# Designing a minibinder for a PaaI family thioesterase

An exposed β-strand offers backbone hydrogen bonds, while a helical surface offers a patchwork of oily and charged side chains. This site, on a PaaI family thioesterase from Actinomycetes, has both, and a binder must repay the cost of displacing water from each. Our 89-residue minibinder starts with its first strand paired to the target's strand and its first and third helices lying on the surface nearby.

Target sequence: MFPAPLRERGLVVSAWTPDPALAGPDGTVGRENVWAAMDCPGGWVGFTLTGMRQGSVTAALTTTVLAPVEAGAPHISYAWPLAVEGRKHTVGVALATSSGELCAVAEALWIEPREPSPHPLP

Starting binder: QETITFRPSPVFNEEKSEFLDGKMFEFFRAKSKKEAKKVLKDFEKNFKKERKKLEKELKGDNAEEDLRFFDALYAYYKQKMRDKIKFLN

The two are predicted to dock like this:
């Protein structure tokens, strides 16, 4: 159960147990896969909570890595809206172990596609 | 602790993003294991096709890195689909 302030913004939560096959030599998941696990819930904040249009893309994902992500271990990602300005949706994302150890935090900028022309057909 | 800003890339353009989101919506609407497996199979087929296009299109020092990010995103969605299929009838 979240503290009262989180009721006002909504929250997207996603469980993730990285496939053991993703393990590098030290048993941890590479940064590309950490990015993927943080990018996806950020997009779903836009799609489900802030009215972001389909076709939106991540323009930036600024991530601070706090601990390695162990392949095969259960994790949870959390994402929440920060701002909407025109086509821009800014979201926060966090990745933690299922026991609550924080592995990474990020701020993502998503940008909606431009509107179609008034004359959309050639 | 290290801060990394992932840059925009051709891998994550609007057309490819819309396709990926569309397949996820189709997948969430699937009502049976059989239907969900069909969506996953189509997704995997499309991934292979798109990856080949990217291998031809991506050039320079960043091409290998861009493919790693493409593969990682695909792997994440694929795992989400496989996990859900286990709980369908």
């Amino acid at each position: 159960m979240f503290p009262a302030p989180l009721r006002e913004r909504g929250l997207v939560v996603s469980a993730w147990t990285p496939d053991p096959a993703l393990a590098g030599p030290d048993g941890t998941v590479g940064r590309e896969n950490v990015w993927a696990a943080m990018d996806c819930p950020g997009g779903w904040v836009g799609f489900t909570l802030t009215g972001m249009r389909q076709g939106s893309v991540t323009a930036a994902l600024t991530t601070t890595v706090l601990a390695p992500v162990e392949a095969g271990a259960p994790h949870i990602s959390y994402a929440w809206p920060l701002a909407v300005e025109g086509r821009k949706h800014t979201v926060g994302v966090a990745l933690a172990t299922s026991s609550g150890e924080l592995c990474a935090v990020a701020e993502a900028l998503w940008i909606e596609p431009r509107e179609p022309s008034p004359h959309p057909l050639p | 602790q290290e801060t990394i800003t992932f840059r925009p890339s051709p891998v994550f353009n609007e057309e490819k993003s819309e396709f990926l989101d569309g397949k996820m919506f189709e997948f969430f609407r699937a009502k049976s294991k059989k239907e969900a497996k069909k969506v996953l199979k189509d997704f995997e087929k499309n991934f292979k096709k798109e990856r080949k296009k990217l291998e031809k299109e991506l050039k320079g020092d960043n091409a290998e890195e861009d493919l790693r990010f493409f593969d990682a995103l695909y792997a994440y969605y694929k795992q989400k689909m496989r996990d859900k299929i286990k709980f369908l009838n």

All structures and binding outcomes here come from computational prediction rather than measurement. Each variant carries substitutions in the binder and is compared with the parent sequence, the best design up to that point.

## 1. E65F + R68E + F69L

Against the parent sequence, E65F + R68E + F69L is predicted to leave a much poorer binder. No reliable bound arrangement emerges. In the parent's third helix, Glu65 and Arg68 form salt bridges with target Arg31 and Glu32, respectively, while Phe69 lies against target Glu32 and Trp35. Removing this charge pairing and putting an acid opposite an acid plausibly hurts, though the smaller Leu69 may contribute.

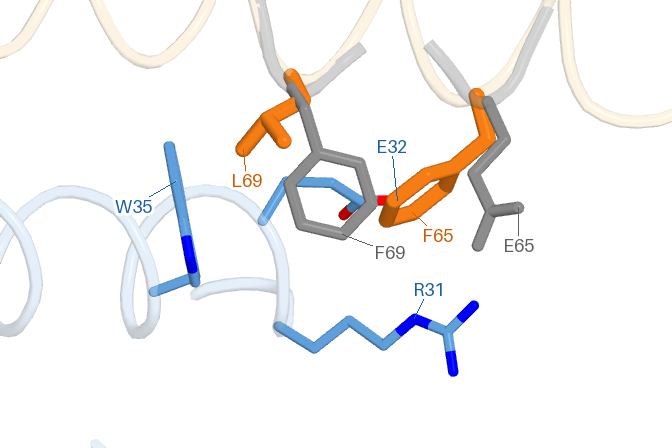
F69L and E65F overlaid on the parent's pose near target Arg31, Glu32 and Trp35, with old side chains gray, new ones orange and target residues blue. Only one of the repeated predictions is pictured each time, with dashes for its possible hydrogen bonds; a bond that most other predictions lack is treated as absent in the text.

## 2. D21N + N46Y + K84Y

The modelled interaction of D21N + N46Y + K84Y gains strength over the parent sequence, and all three substitutions carry forward. Binder position 21, in the first helix, loses its charge and moves from target Phe47 to Trp110. Tyr84, in the third helix, finds target Phe2, while position 46 stays clear of the target. Binder Glu2 also gains a salt bridge to target Arg31, although a few other contacts lapse. Neutral side chains may suit these aromatic surroundings, but no single substitution can take the credit.

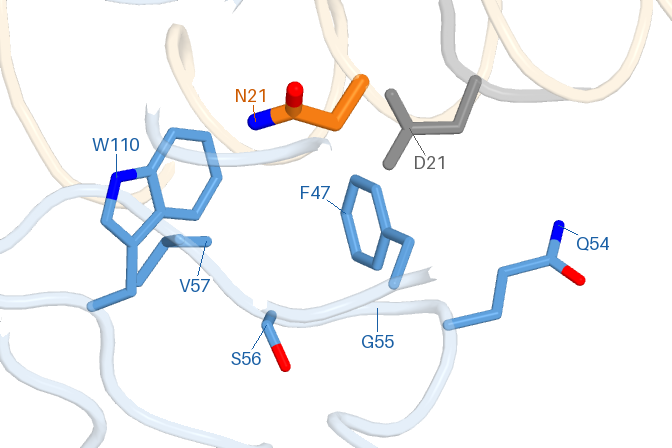
D21N with target Phe47, Val57 and Trp110.

## 3. I4E + N21H

Predicted binding of I4E + N21H is impaired. On the binder's strand, Ile4 rests against target Arg31 and Trp35. Glu4 keeps the backbone hydrogen bond to target Thr63 and forms a salt bridge with Arg31, but leaves Trp35, and binder Glu2 loses its own bridge to that arginine. His21 touches target Phe47 as well as Trp110. The new ion pair may merely replace an old one, at the expense of nonpolar contact.

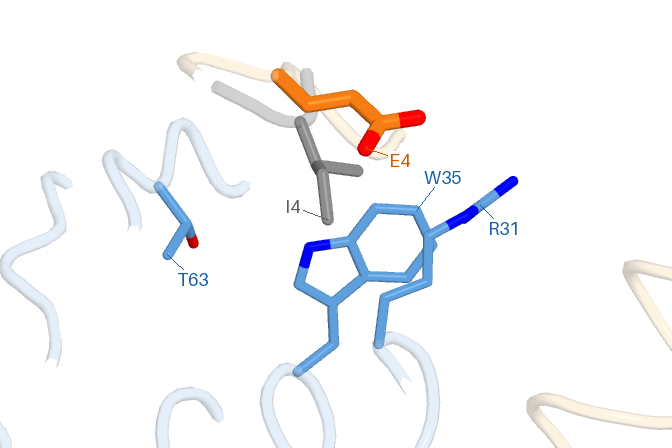
I4E with target Arg31, Trp35 and Thr63.

## 4. E65D + A72V + D83P

E65D + A72V + D83P is expected to make a far poorer binder than the parent sequence. Its placement on the target is uncertain, but each substitution suggests a liability. Asp65 has less reach toward target Arg31, branched Val72 may crowd target Glu32 and Asn33 where alanine fits, and Pro83, though at a position without target contact, could disrupt the third helix.

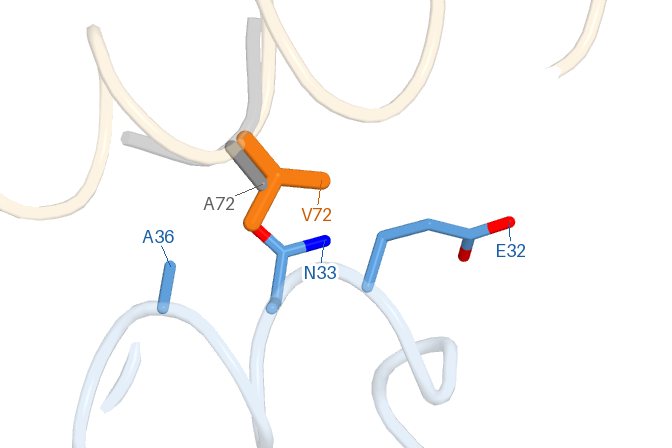
A72V overlaid on the parent's pose beside target Glu32, Asn33 and Ala36.

## 5. I4F + R68Y

The computed interaction of I4F + R68Y loses a great deal of strength against the parent sequence. No dependable complex is found. Phenylalanine may be too bulky for the place binder Ile4 occupies beside target Arg31 and Trp35, and Tyr68 cannot supply a positive charge to target Glu32. Either could be responsible.

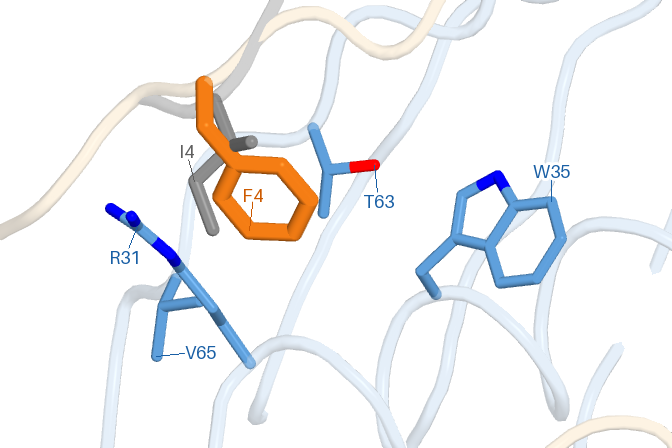
I4F with target Arg31, Trp35, Thr63 and Val65.

## 6. Y76E

With Y76E alone, predicted binding is severely impaired. The parent's Tyr76 extends from the third helix onto target Trp16, Ala37 and Cys40, whereas the variant has no well-defined binding mode. Glutamate removes the ring and brings a charge to a largely nonpolar patch, so we can infer that Tyr76 is an anchor.

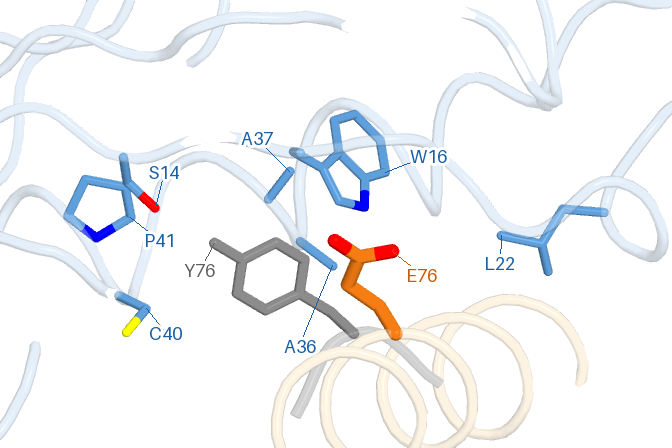
Y76E overlaid on the parent's pose among target Trp16, Ala36, Ala37 and Cys40.

## 7. T5S + E14D + D83Y

Relative to the parent sequence, T5S + E14D + D83Y is predicted to yield a much poorer binder. Binder position 5 only grazes target Leu61 and Thr62, before and after. The shorter Asp14 nearly loses target Val57, and Tyr83 makes no lasting contact. Binder Phe28 and Lys80 also let go of the target's N-terminus. These modest changes do not readily explain so large a drop.

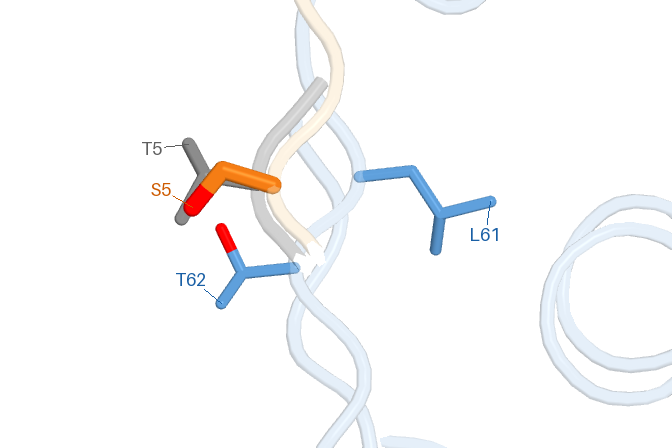
T5S beside target Leu61 and Thr62.

## 8. F6K

The F6K variant gains predicted strength over the parent sequence and becomes the new parent. On the binder's strand, Phe6 touches target Trp35, Ala59, Ala60 and Leu61, with a backbone hydrogen bond to the last. Lys6 retains only Trp35, so the contacts do not explain the gain. Perhaps lysine's flexible methylene chain covers the indole adequately while its charge stays in water.

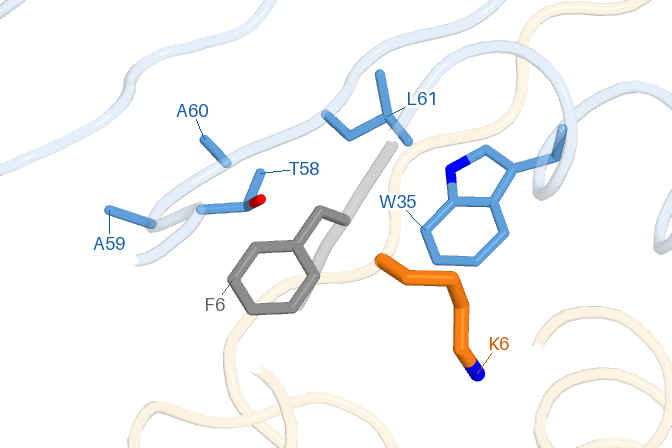
F6K with target Trp35, Ala59, Ala60 and Leu61.

## 9. R68K

In the prediction, R68K binding is sharply impaired. Binder Lys68 still touches target Glu32, but the salt bridge disappears, and first-helix contacts shift away from target Val57 and Thr58. Charge alone is evidently insufficient: arginine's longer reach and forked guanidinium group probably engage the carboxylate better. This also fits the earlier variants that replace Arg68.

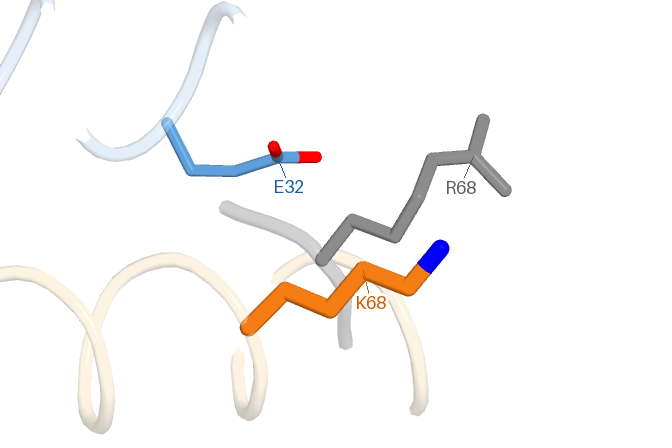
R68K opposite target Glu32.

## 10. F12G

Against the parent sequence, F12G is expected to leave a far poorer binder. Phe12, in the binder's first helix, lies against target Trp35, Thr58 and Leu61; glycine touches none of them. Binder Ser17 also loses a hydrogen bond to the target Thr58 backbone, and new contacts elsewhere do not compensate. Lost nonpolar bulk and a more flexible helix are both plausible causes.

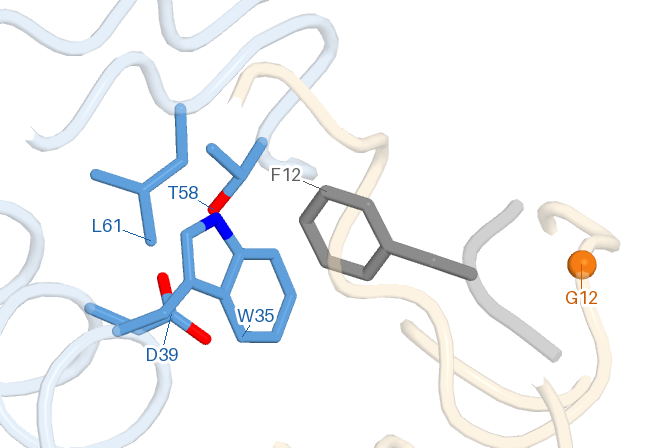
F12G with target Trp35, Asp39, Thr58 and Leu61.

## 11. P8L + E50Y + K80Q

The modelled interaction of P8L + E50Y + K80Q is stronger than that of the parent sequence, and all three are kept. Binder Pro8 only brushes target Ala59. Leu8, which has the backbone NH that proline lacks, hydrogen-bonds to Ala59 and rests on target Thr58, extending the strand pairing. Gln80 preserves lysine's hydrogen bonds to target Met1, Ser14 and Ala15 and adds contact with Phe2, while Tyr50 stays off the interface. Binder Phe12 meanwhile leaves target Trp35 and Thr58. The longer pairing is an attractive explanation, but it is not tested alone.

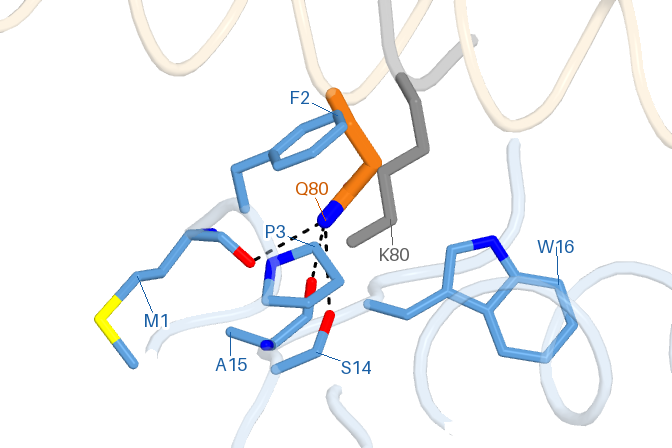
K80Q with target Met1, Phe2, Ser14 and Ala15.

## 12. I4T + Y77M

Computed binding of I4T + Y77M is improved, and this variant becomes the parent sequence. Binder position 4 keeps its backbone hydrogen bond to target Thr63, while its side-chain contact moves from target Arg31 to Trp35. Met77 takes over tyrosine's contact with target Cys40, and binder Arg29 gains a hydrogen bond to target Gln54, although contacts with target Phe2 and Ser14 lapse. Threonine's branched shape suits a strand and methionine suits a nonpolar neighbor, so either may help.

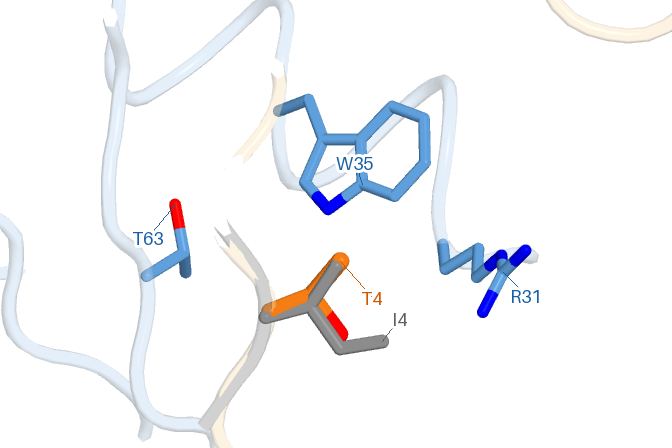
I4T with target Arg31, Trp35 and Thr63.

## 13. M24V + Q80H + Y84D

M24V + Q80H + Y84D is predicted to give a much poorer binder than the parent sequence, with no trustworthy docking arrangement. In the parent, Met24 reaches target Trp44 and Gln80 hydrogen-bonds to the target Ala15 backbone, while Tyr84 no longer makes a persistent contact. Valine may fall short of the tryptophan, and histidine may misplace the hydrogen bond, but the causes cannot be separated.

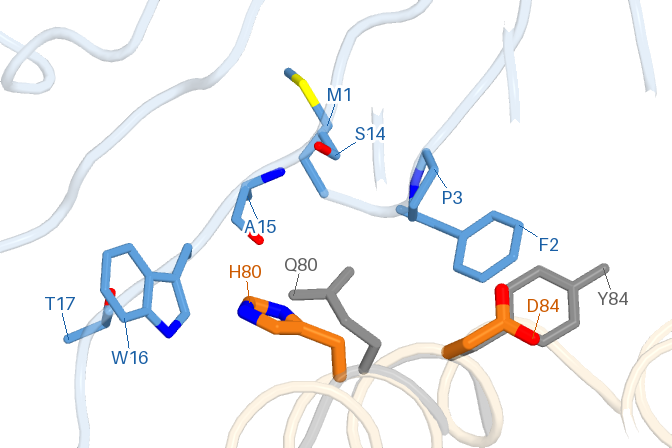
Q80H and Y84D overlaid on the parent's pose near target Phe2, Ser14, Ala15 and Trp16.

## 14. E65H + F69R

The expected interaction of E65H + F69R loses considerable strength against the parent sequence. Binder His65 gives up the salt bridge to target Arg31 and the contact with Trp35, only skimming Glu32. Arg69 stays against target Glu32 and Trp35 but loses Ala36. Farther away, binder Leu8 and Asn13 lose hydrogen bonds to the target's strand. Despite some new contacts, disturbing this helix seems to loosen distant parts of the interface.

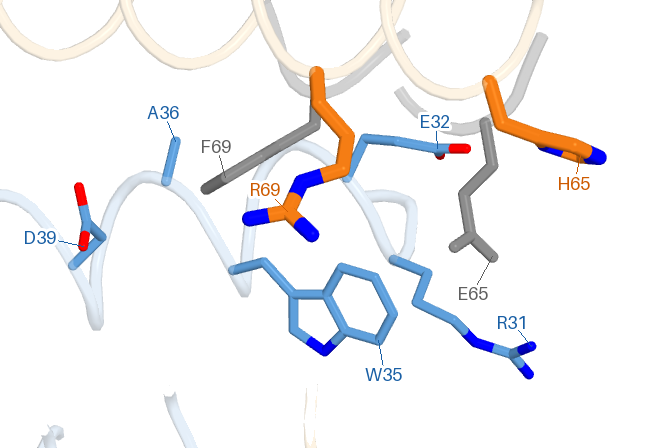
F69R and E65H with target Arg31, Glu32, Trp35 and Ala36.

## 15. N13S + E65A + A72G

For N13S + E65A + A72G, predicted binding is greatly impaired, and the bound position is unresolved. Every substitution shortens a contacting side chain. The parent's Asn13 touches target Val57 and hydrogen-bonds to the Thr58 backbone, its Glu65 pairs with target Arg31, and its Ala72 nestles against target Glu32 and Asn33. The losses may accumulate, and glycine could also destabilize the third helix.

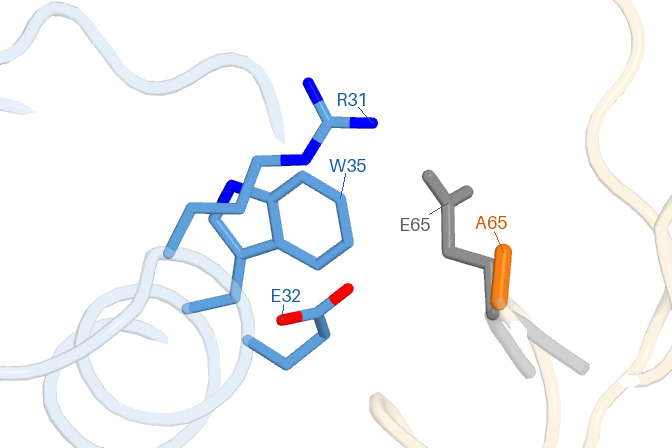
E65A overlaid on the parent's pose near target Arg31, Glu32 and Trp35.

## 16. K6F + L8R

Against the parent sequence, K6F + L8R is computed to leave a far poorer binder. Like Lys6 in this parent, Phe6 touches target Trp35 and hydrogen-bonds to the Leu61 backbone. Arg8 gains a salt bridge to target Asp39 and a hydrogen bond to the Thr58 backbone, but the pairing with Ala59 is lost. Binder Asn13 releases target Val57 and Thr58, and binder Thr4 leaves Trp35. Arginine may displace better contacts, while restoring Phe6 also undoes an earlier gain.

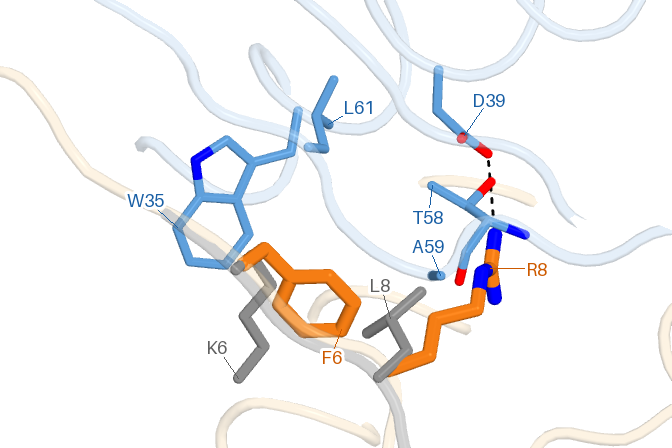
K6F and L8R with target Trp35, Asp39, Thr58, Ala59 and Leu61.

## What this target asks of a binder

The best design is variant 12, which carries I4T + F6K + P8L + D21N + N46Y + E50Y + Y77M + K80Q + K84Y. It is predicted to bind far better than the starting design, with a confidently modelled interface.

Final binder: QETTTKRLSPVFNEEKSEFLNGKMFEFFRAKSKKEAKKVLKDFEKYFKKYRKKLEKELKGDNAEEDLRFFDALYAYMKQQMRDYIKFLN

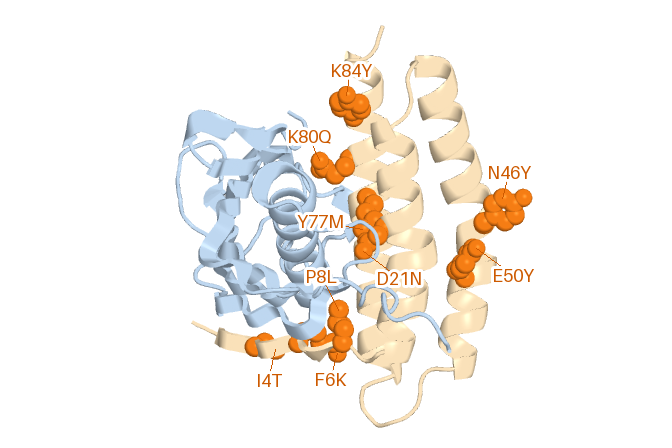
The final complex, with the target pale blue, the binder pale orange and side chains that differ from the start as orange spheres.

The predictions favor a binder strand whose positions 2, 4, 6 and 8 pair through the backbone with target Val65, Thr63, Leu61 and Ala59. Beside target Trp35, they prefer lysine to phenylalanine at binder position 6. Compact threonine at 4 and leucine at 8 belong to the best design, though neither is tested alone.

On the binder's third helix, the clearest preferences are Arg68 opposite target Glu32 and aromatic Tyr76 over target Trp16, Ala37 and Cys40. Combined substitutions also support keeping acidic Glu65 near target Arg31, aromatic Phe69 against target Trp35, small Ala72 by target Asn33, nonpolar Met77 on target Cys40 and hydrogen-bonding Gln80 at target Ala15. On the first helix, the predictions favor retaining Phe12, even though it lacks a steady target contact in the final model, and less directly Asn13 at target Thr58 and Met24 on target Trp44.

The changes to avoid, by these predictions, are a charge in place of Tyr76, glycine in place of Phe12 and even the conservative exchange of Arg68 for lysine. New salt bridges deserve caution too: those made by binder positions 4 and 8 both come with contacts lost elsewhere and weaker predicted binding.